Mutating an antibody Fv against an Aphanomyces core-binding domain protein

Target, a core-binding (CB) domain-containing protein from Aphanomyces, possibly a single domain of it: MTSRSSSTIEEARRNRISEDTRTGYASGINQVVKWAKLVYKNNLLRESSESACGYSLDLSEFSYNDFLEFLVWTVRNKPAIQPGTLSSYRSATKSLYKDHNLAIPDEFT

Starting Fv: VH: EVQLVESGGGLVQPGGSLRLSCAASGFTFRKSVMVWVRQAPGKGLEWVAFILPGEDDTYYADTMKGRFTISRDNSKNTLYLQMNSLRAEDTAVYYCTRLQYNEDQRGVWGQGTLVTVSS VL: DIQMTQSPSSLSASVGDRVTITCSASSSVYDVYWYQQKPGKSPKPWIYRTSNLVSGVPSRFSGSGSGTDFTLTISSLQPEDFATYYCQHMDTDGLTFGQGTKVEIK

Folding the sequences together gives this model.
């Protein structure tokens, strides 16, 4: 019973989104991480073996204002970026909160 | 106080290899964006590569891709540039630098190390 | 893949002159950085994020611009200002220098 309950919870979490969507979200989070490294906001990052670059967002430090800074910086440096790509960064960030069983800050919704 | 010192330059034949080193001191190296820039005699500055915090976030100028590898050893506060398949056009002074983004990330350049690729 | 084009490539000016150097990007960029280099020396950081003077840079220097067009201005040229000036842009994918502007004594 315990094993099945654990497996059912993990299965639900894993099936919350498709694998293609999950891969796209990882790419989006990587862009936010790269930005933070480039602009010397390393306090927003934590080391992570799950990430290919060795870092992920520290959700206890990363705020909606930080996300807005990332978006403004991105649009100004990549003016041809598609609106759908910007929306995908927001969705990826929200998904990261959900994956860690954290409440999504109201400003993201 | 903040200092970068390049080494490893010298004379090498075309097709040869060299590894440049840049010793850093006076700042938190592992959190810094580090850059290699070169300058051919009498020419302007040309970006070679940069590496973000972390040891696998590397970016290269198109003309360097495939021949040069930037790396860092955060435990030794050292930046590296592995140069392979060297050509005469790679003759330059190679600088390592930490770019200034904000007032508290002081920008600094090393003195440079000369690489001469000649028969 | 952004190109940075400086203009002019060189100029001759007298002490006391107002000097303006331009840097044009092939597409919109967020910020531009400027460097001063004297012969035989390493470049020095001069202006960061378009308009902020690096500590120790004289107040006769200023930077401005947005979008694709950026300038470095020297309000009253001094003997120690004769050098080559480079603009630079950087993002998550790459870094590009302008070709440089040499400021010489007339």

The site comprised target helix residues Lys34, Lys37, Leu38, Val39, Asn42, Trp73, Arg76 and Asn77, loop residues Tyr40, Lys78 and Pro79, and neighboring strands. Antibody residues are marked HC (heavy chain) or LC (light chain) and numbered sequentially along each chain; unmarked residues belong to the target. Every structure and binding outcome here was computed, and none was measured.

The first step was HC Tyr101Met, in CDR-H3, where the tyrosine had packed against Val39 and Tyr40. The variant was predicted to bind more weakly than the starting design, which remained the running best. Methionine kept only the Tyr40 contact, and HC Val33 lost its backbone hydrogen bond to that residue. A flexible chain probably covered this patch less well than a ring.

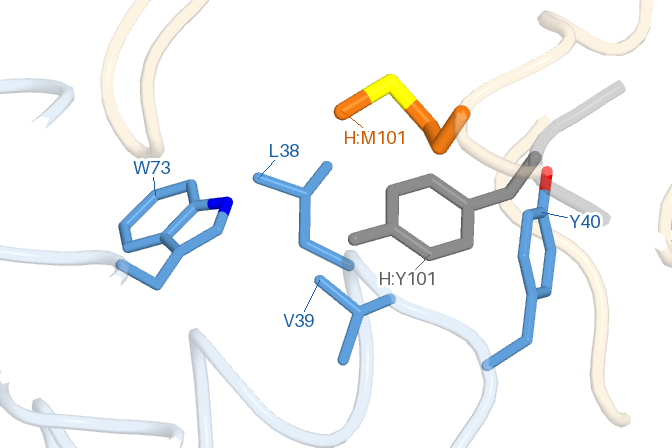
HC Tyr101Met near Val39 and Tyr40, with the old side chain gray, the new one orange and target residues blue. Throughout, dashed lines are the polar contacts of just the one model drawn; the text counts only contacts that most of the models share.

Next came HC Pro53Lys, in CDR-H2. The proline had packed on Lys37 and made a backbone hydrogen bond to it. This variant outperformed the start in silico and became the running best. Lysine preserved both interactions and reached Tyr55, while LC Ser28 gained a hydrogen bond to the Arg76 backbone. The longer reach may have helped, although hydrogen bonds to Asn42 and Lys34 were lost elsewhere.

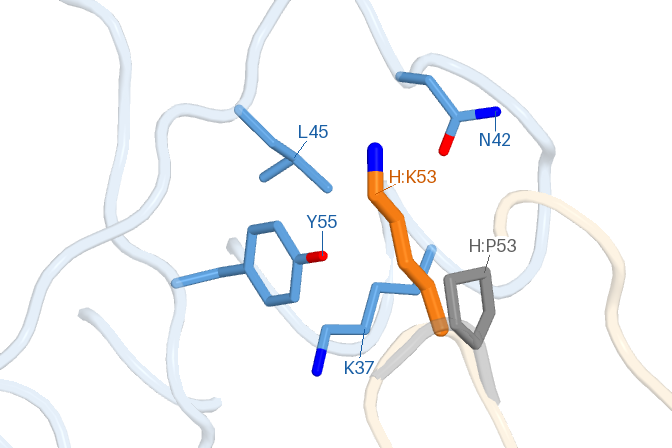
HC Pro53Lys with Lys37, Asn42, Leu45 and Tyr55.

LC Tyr30Asp replaced a CDR-L1 ring that lay against Trp73 and Arg76, at a position with a backbone hydrogen bond to Asn77. By the score it was about level with the running best, and it was not kept. Aspartate hydrogen-bonded to Trp73 and Asn77 and added a backbone bond to Arg76. These polar contacts apparently made up for the lost ring.

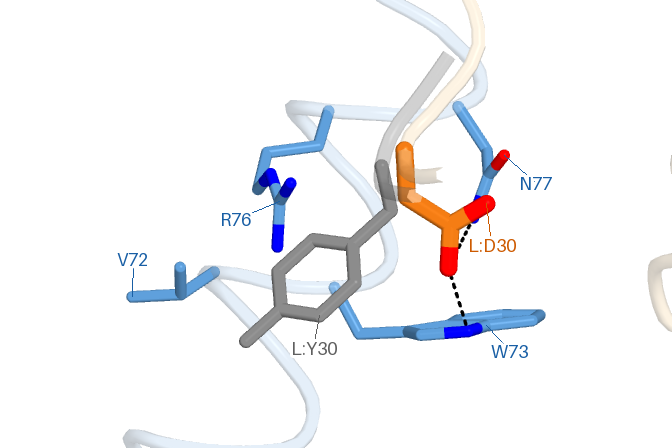
LC Tyr30Asp among Trp73, Arg76 and Asn77.

HC Leu52Phe enlarged a CDR-H2 residue that rested on Lys34 and Lys37. Predicted binding was far weaker, and the mutation was dropped. No reliable complex emerged, perhaps because a rigid ring could not fit where leucine met the two lysines.

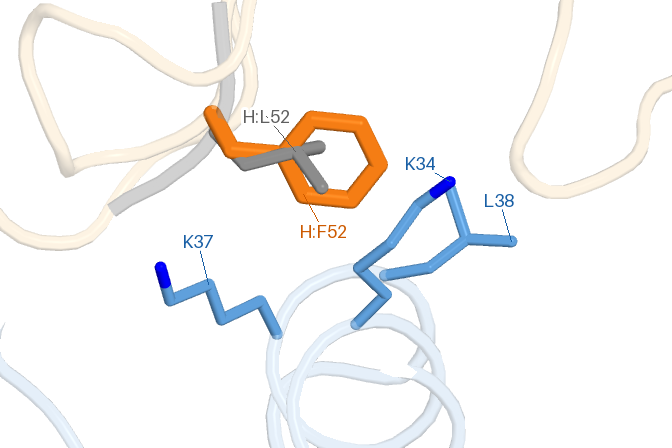
HC Leu52Phe beside Lys34, Lys37 and Leu38.

The following step combined HC Val33Asn, HC Phe50Leu and HC Tyr59Trp. The valine had packed on Tyr40 and bonded to it through the backbone, the phenylalanine had touched Leu38, and the tyrosine had lain against Lys34. The combination underperformed by a wide margin in silico and was discarded. Its placement was uncertain. Three packing contacts had been altered at once, so no single mutation could be blamed.

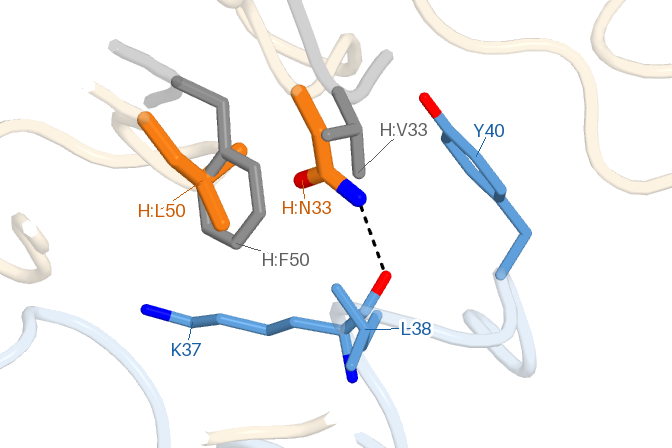
HC Val33Asn and HC Phe50Leu near Lys37, Leu38 and Tyr40.

HC Tyr59Trp was then tried with HC Gln105Gly and LC Ser28Phe. Besides the tyrosine's contact with Lys34, this involved the glutamine's packing on Tyr40 and the serine's contacts with Pro79 and the Arg76 backbone. The result was far inferior by the score, leaving the running best unchanged. Again the Fv had no dependable position. Tryptophan was common to both triple variants, but its effect was never isolated.

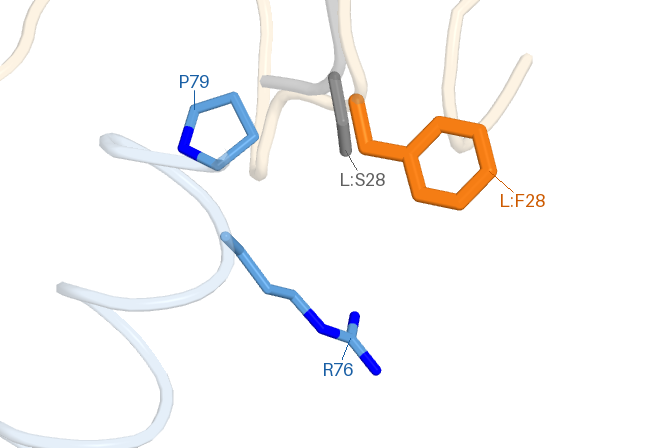
LC Ser28Phe beside Arg76 and Pro79.

HC Glu103Pro changed a CDR-H3 residue that had no consistent contact with the target. The variant was predicted to bind much more weakly and was set aside. It gave no trustworthy complex, which direct contacts could not explain. Proline restricts the backbone and may have distorted the loop carrying HC Tyr101.

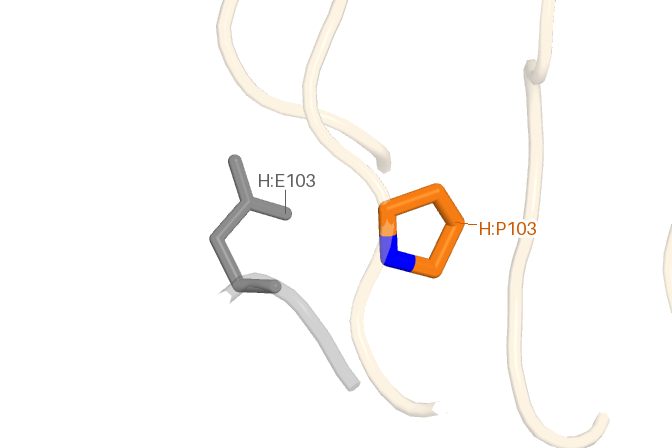
HC Glu103Pro, with the variant overlaid on the earlier design's pose.

In the same loop, HC Leu99Lys altered a residue whose backbone hydrogen-bonded to Tyr40. It underperformed in silico and was not retained. The Fv adopted a different pose, in which lysine made no lasting target contact. A charge may have been hard to accommodate where leucine had helped support the loop.

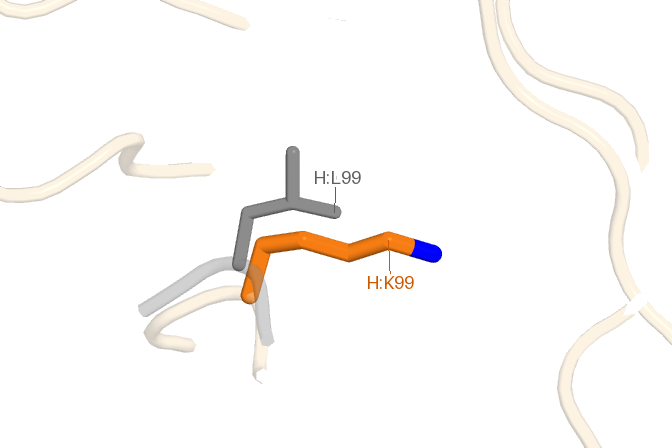
HC Leu99Lys, with the earlier antibody overlaid on the new pose.

The next step joined HC Gln105Val, LC Tyr30Asp and LC Asp93Glu. The glutamine had packed on Tyr40, the tyrosine had contacted Trp73, Arg76 and Asn77, and the CDR-L3 aspartate had formed salt bridges with Lys34 and Lys78. Together they were predicted to bind more tightly, and all three entered the running best. Valine still packed on Tyr40, LC Asp30 made the same hydrogen bonds as before, and glutamate only grazed Gln31 and Lys78. LC Asp31 gained a salt bridge to Arg76, and HC Tyr59 regained its hydrogen bond to Lys34. Since LC Tyr30Asp alone had been neutral, the gain presumably needed at least one of the other mutations.

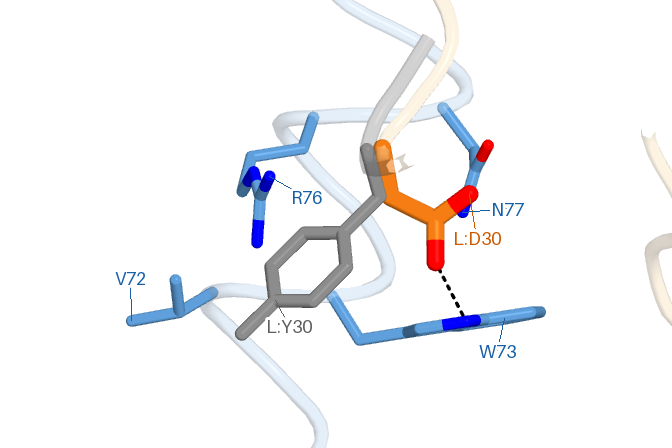
LC Tyr30Asp with Val72, Trp73, Arg76 and Asn77.

HC Lys31Leu, in CDR-H1, replaced a residue that now only brushed Tyr40 and Asn42. Predicted binding was essentially unchanged, and lysine stayed. Leucine packed on Asn42, but a hydrophobic contact with this polar residue seemed to offer little.

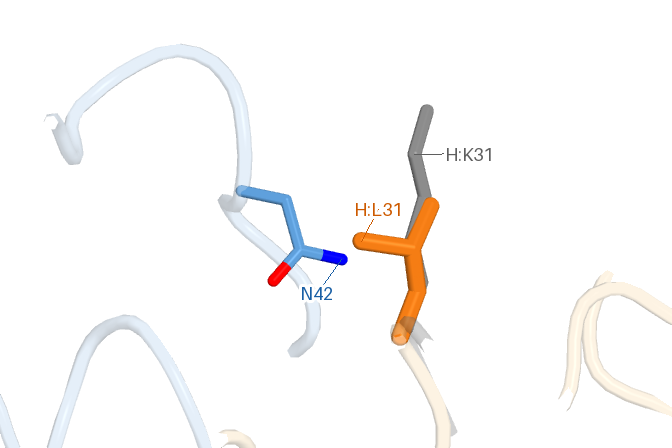
HC Lys31Leu beside Asn42.

HC Val33Phe, HC Arg98Tyr and LC Val29Leu were introduced together. HC Val33 had provided packing and a backbone hydrogen bond at Tyr40, while the arginine lightly touched Tyr40 and LC Val29 skimmed Arg76 and Asn77. This variant was far inferior by the score and was abandoned. No credible binding mode appeared. Crowding near Tyr40 was plausible, though the three effects could not be separated.

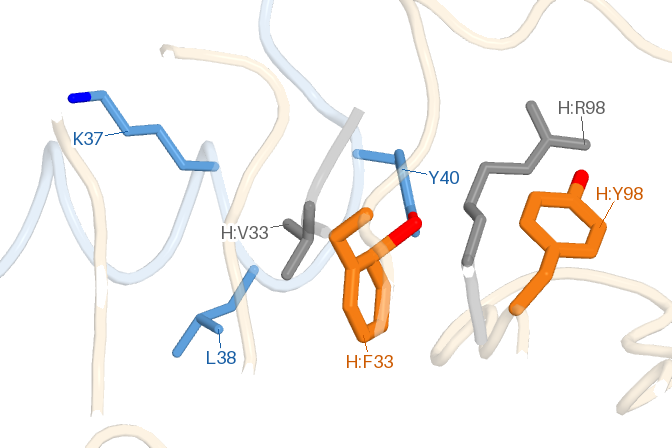
HC Val33Phe and HC Arg98Tyr near Lys37, Leu38 and Tyr40.

LC His89Ser shortened a CDR-L3 side chain that hydrogen-bonded to Asn77. The variant was predicted to bind more weakly, so histidine remained. Serine made no stable target contact, and LC Asp30 lost its hydrogen bond to Trp73, although it gained a salt bridge to Arg76. Serine was probably too short to sustain the network around Asn77.

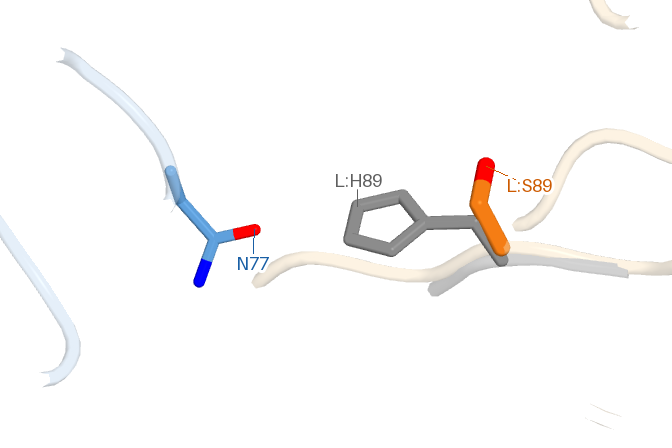
LC His89Ser beside Asn77.

HC Lys53Pro reversed the earlier mutation, removing a lysine that contacted Lys37 and Tyr55. The two designs performed about equally in silico, and lysine was retained. Proline kept both Lys37 interactions and lost Tyr55, while HC Lys31 recovered a backbone hydrogen bond to Asn42. The earlier advantage of lysine therefore appeared to depend on the surrounding sequence.

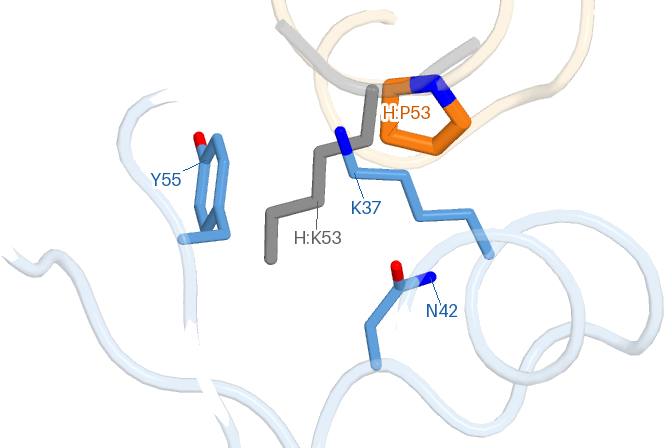
HC Lys53Pro with Lys37, Asn42 and Tyr55.

HC Ser32Gly removed a CDR-H1 side chain from a position in marginal contact with Tyr40. It was inferior by the score and was not carried forward. The marginal contact persisted, but HC Leu52 and LC Thr92 lost their packing on Leu38, and LC Asp31 lost its salt bridge. A more flexible loop may have let the whole Fv shift.

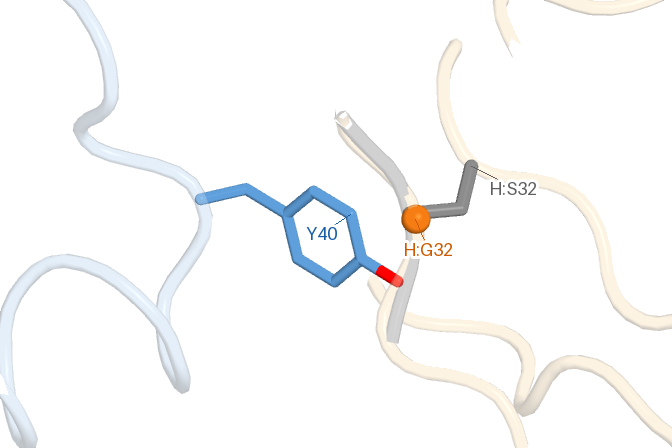
HC Ser32Gly beside Tyr40.

HC Tyr101Leu returned to the ring that packed on Val39 and Tyr40. Much weaker binding was predicted, and tyrosine stayed. The complex could not be modeled with confidence. Taken with the methionine result, this suggested that hydrophobicity alone was insufficient and that the size or shape of tyrosine mattered.

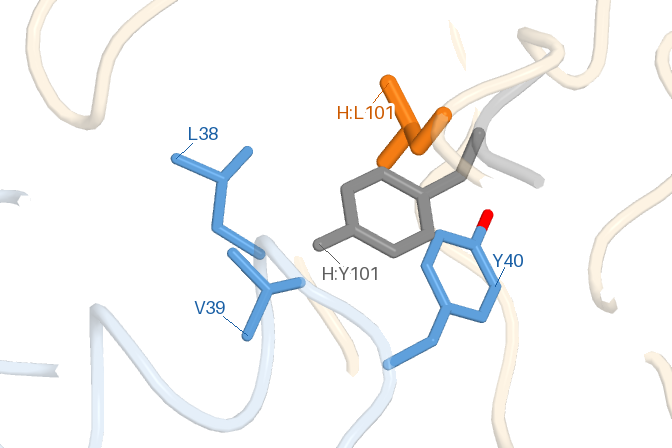
HC Tyr101Leu near Leu38, Val39 and Tyr40.

LC Asp30Leu exchanged the carboxylate that hydrogen-bonded to Trp73 and Asn77 for a nonpolar group of similar size. It heavily underperformed the running best in silico and was discarded. Leucine packed on Trp73 and Arg76 but kept only the backbone bond to Asn77. LC Ser28 lost its contacts with Arg76 and Pro79, and LC Asp31 its salt bridge. Leucine apparently offered neither the hydrogen bonds of aspartate nor the broad ring of tyrosine.

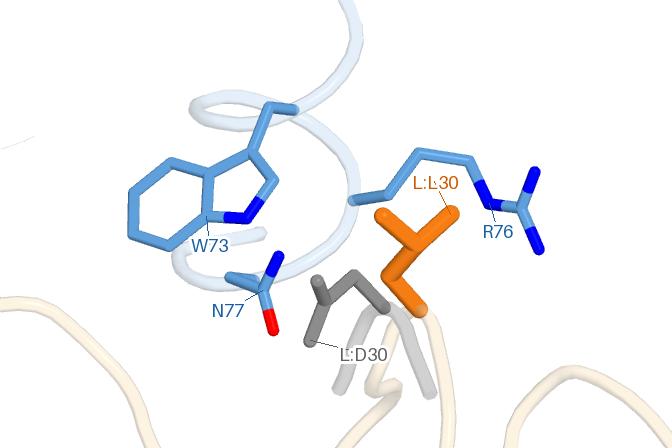
LC Asp30Leu among Trp73, Arg76 and Asn77.

HC Lys31Asp reversed the charge of the residue that brushed Tyr40 and Asn42. The variant was predicted to bind more tightly and became the running best. Aspartate packed on Asn42 without forming a salt bridge. Leucine had made the same contact to no benefit, so the likelier explanation was a general attraction to this lysine-rich face.

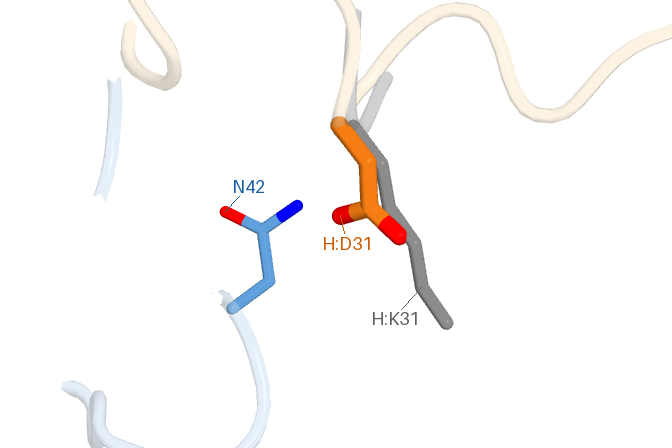
HC Lys31Asp beside Asn42.

That design was the best overall, far superior to the start by the score, and its interface was predicted with confidence. It carried HC Lys31Asp, HC Pro53Lys, HC Gln105Val, LC Tyr30Asp and LC Asp93Glu.

Final Fv: VH: EVQLVESGGGLVQPGGSLRLSCAASGFTFRDSVMVWVRQAPGKGLEWVAFILKGEDDTYYADTMKGRFTISRDNSKNTLYLQMNSLRAEDTAVYYCTRLQYNEDVRGVWGQGTLVTVSS VL: DIQMTQSPSSLSASVGDRVTITCSASSSVDDVYWYQQKPGKSPKPWIYRTSNLVSGVPSRFSGSGSGTDFTLTISSLQPEDFATYYCQHMDTEGLTFGQGTKVEIK

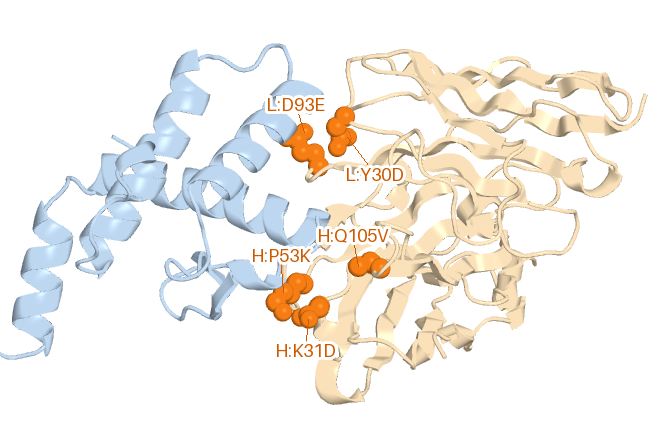
The final complex, with the target pale blue, the Fv pale orange and side chains that differ from the start shown as orange spheres.

The predictions favored close packing around Val39 and Tyr40, with tyrosine at HC 101, valine at HC 33, and valine or glutamine at HC 105. Along Lys34 and Lys37, the best design used HC Leu52 and HC Tyr59 for packing and HC Asp57 for a salt bridge, while HC 53 accepted lysine or proline. Around Trp73, Arg76 and Asn77, the predictions favored a polar network of LC Ser28, LC Asp30, LC Asp31 and LC His89, though tyrosine also served at LC 30. Acidic residues suited the basic surface, including HC Asp31 near Asn42 and LC Glu93, which paired with Lys78 in the final model. The changes to avoid were aliphatic replacements at HC 101 or LC 30, phenylalanine at HC 52, serine at LC 89, and mutations likely to unsettle the loops: glycine at HC 32, lysine at HC 99 and proline at HC 103.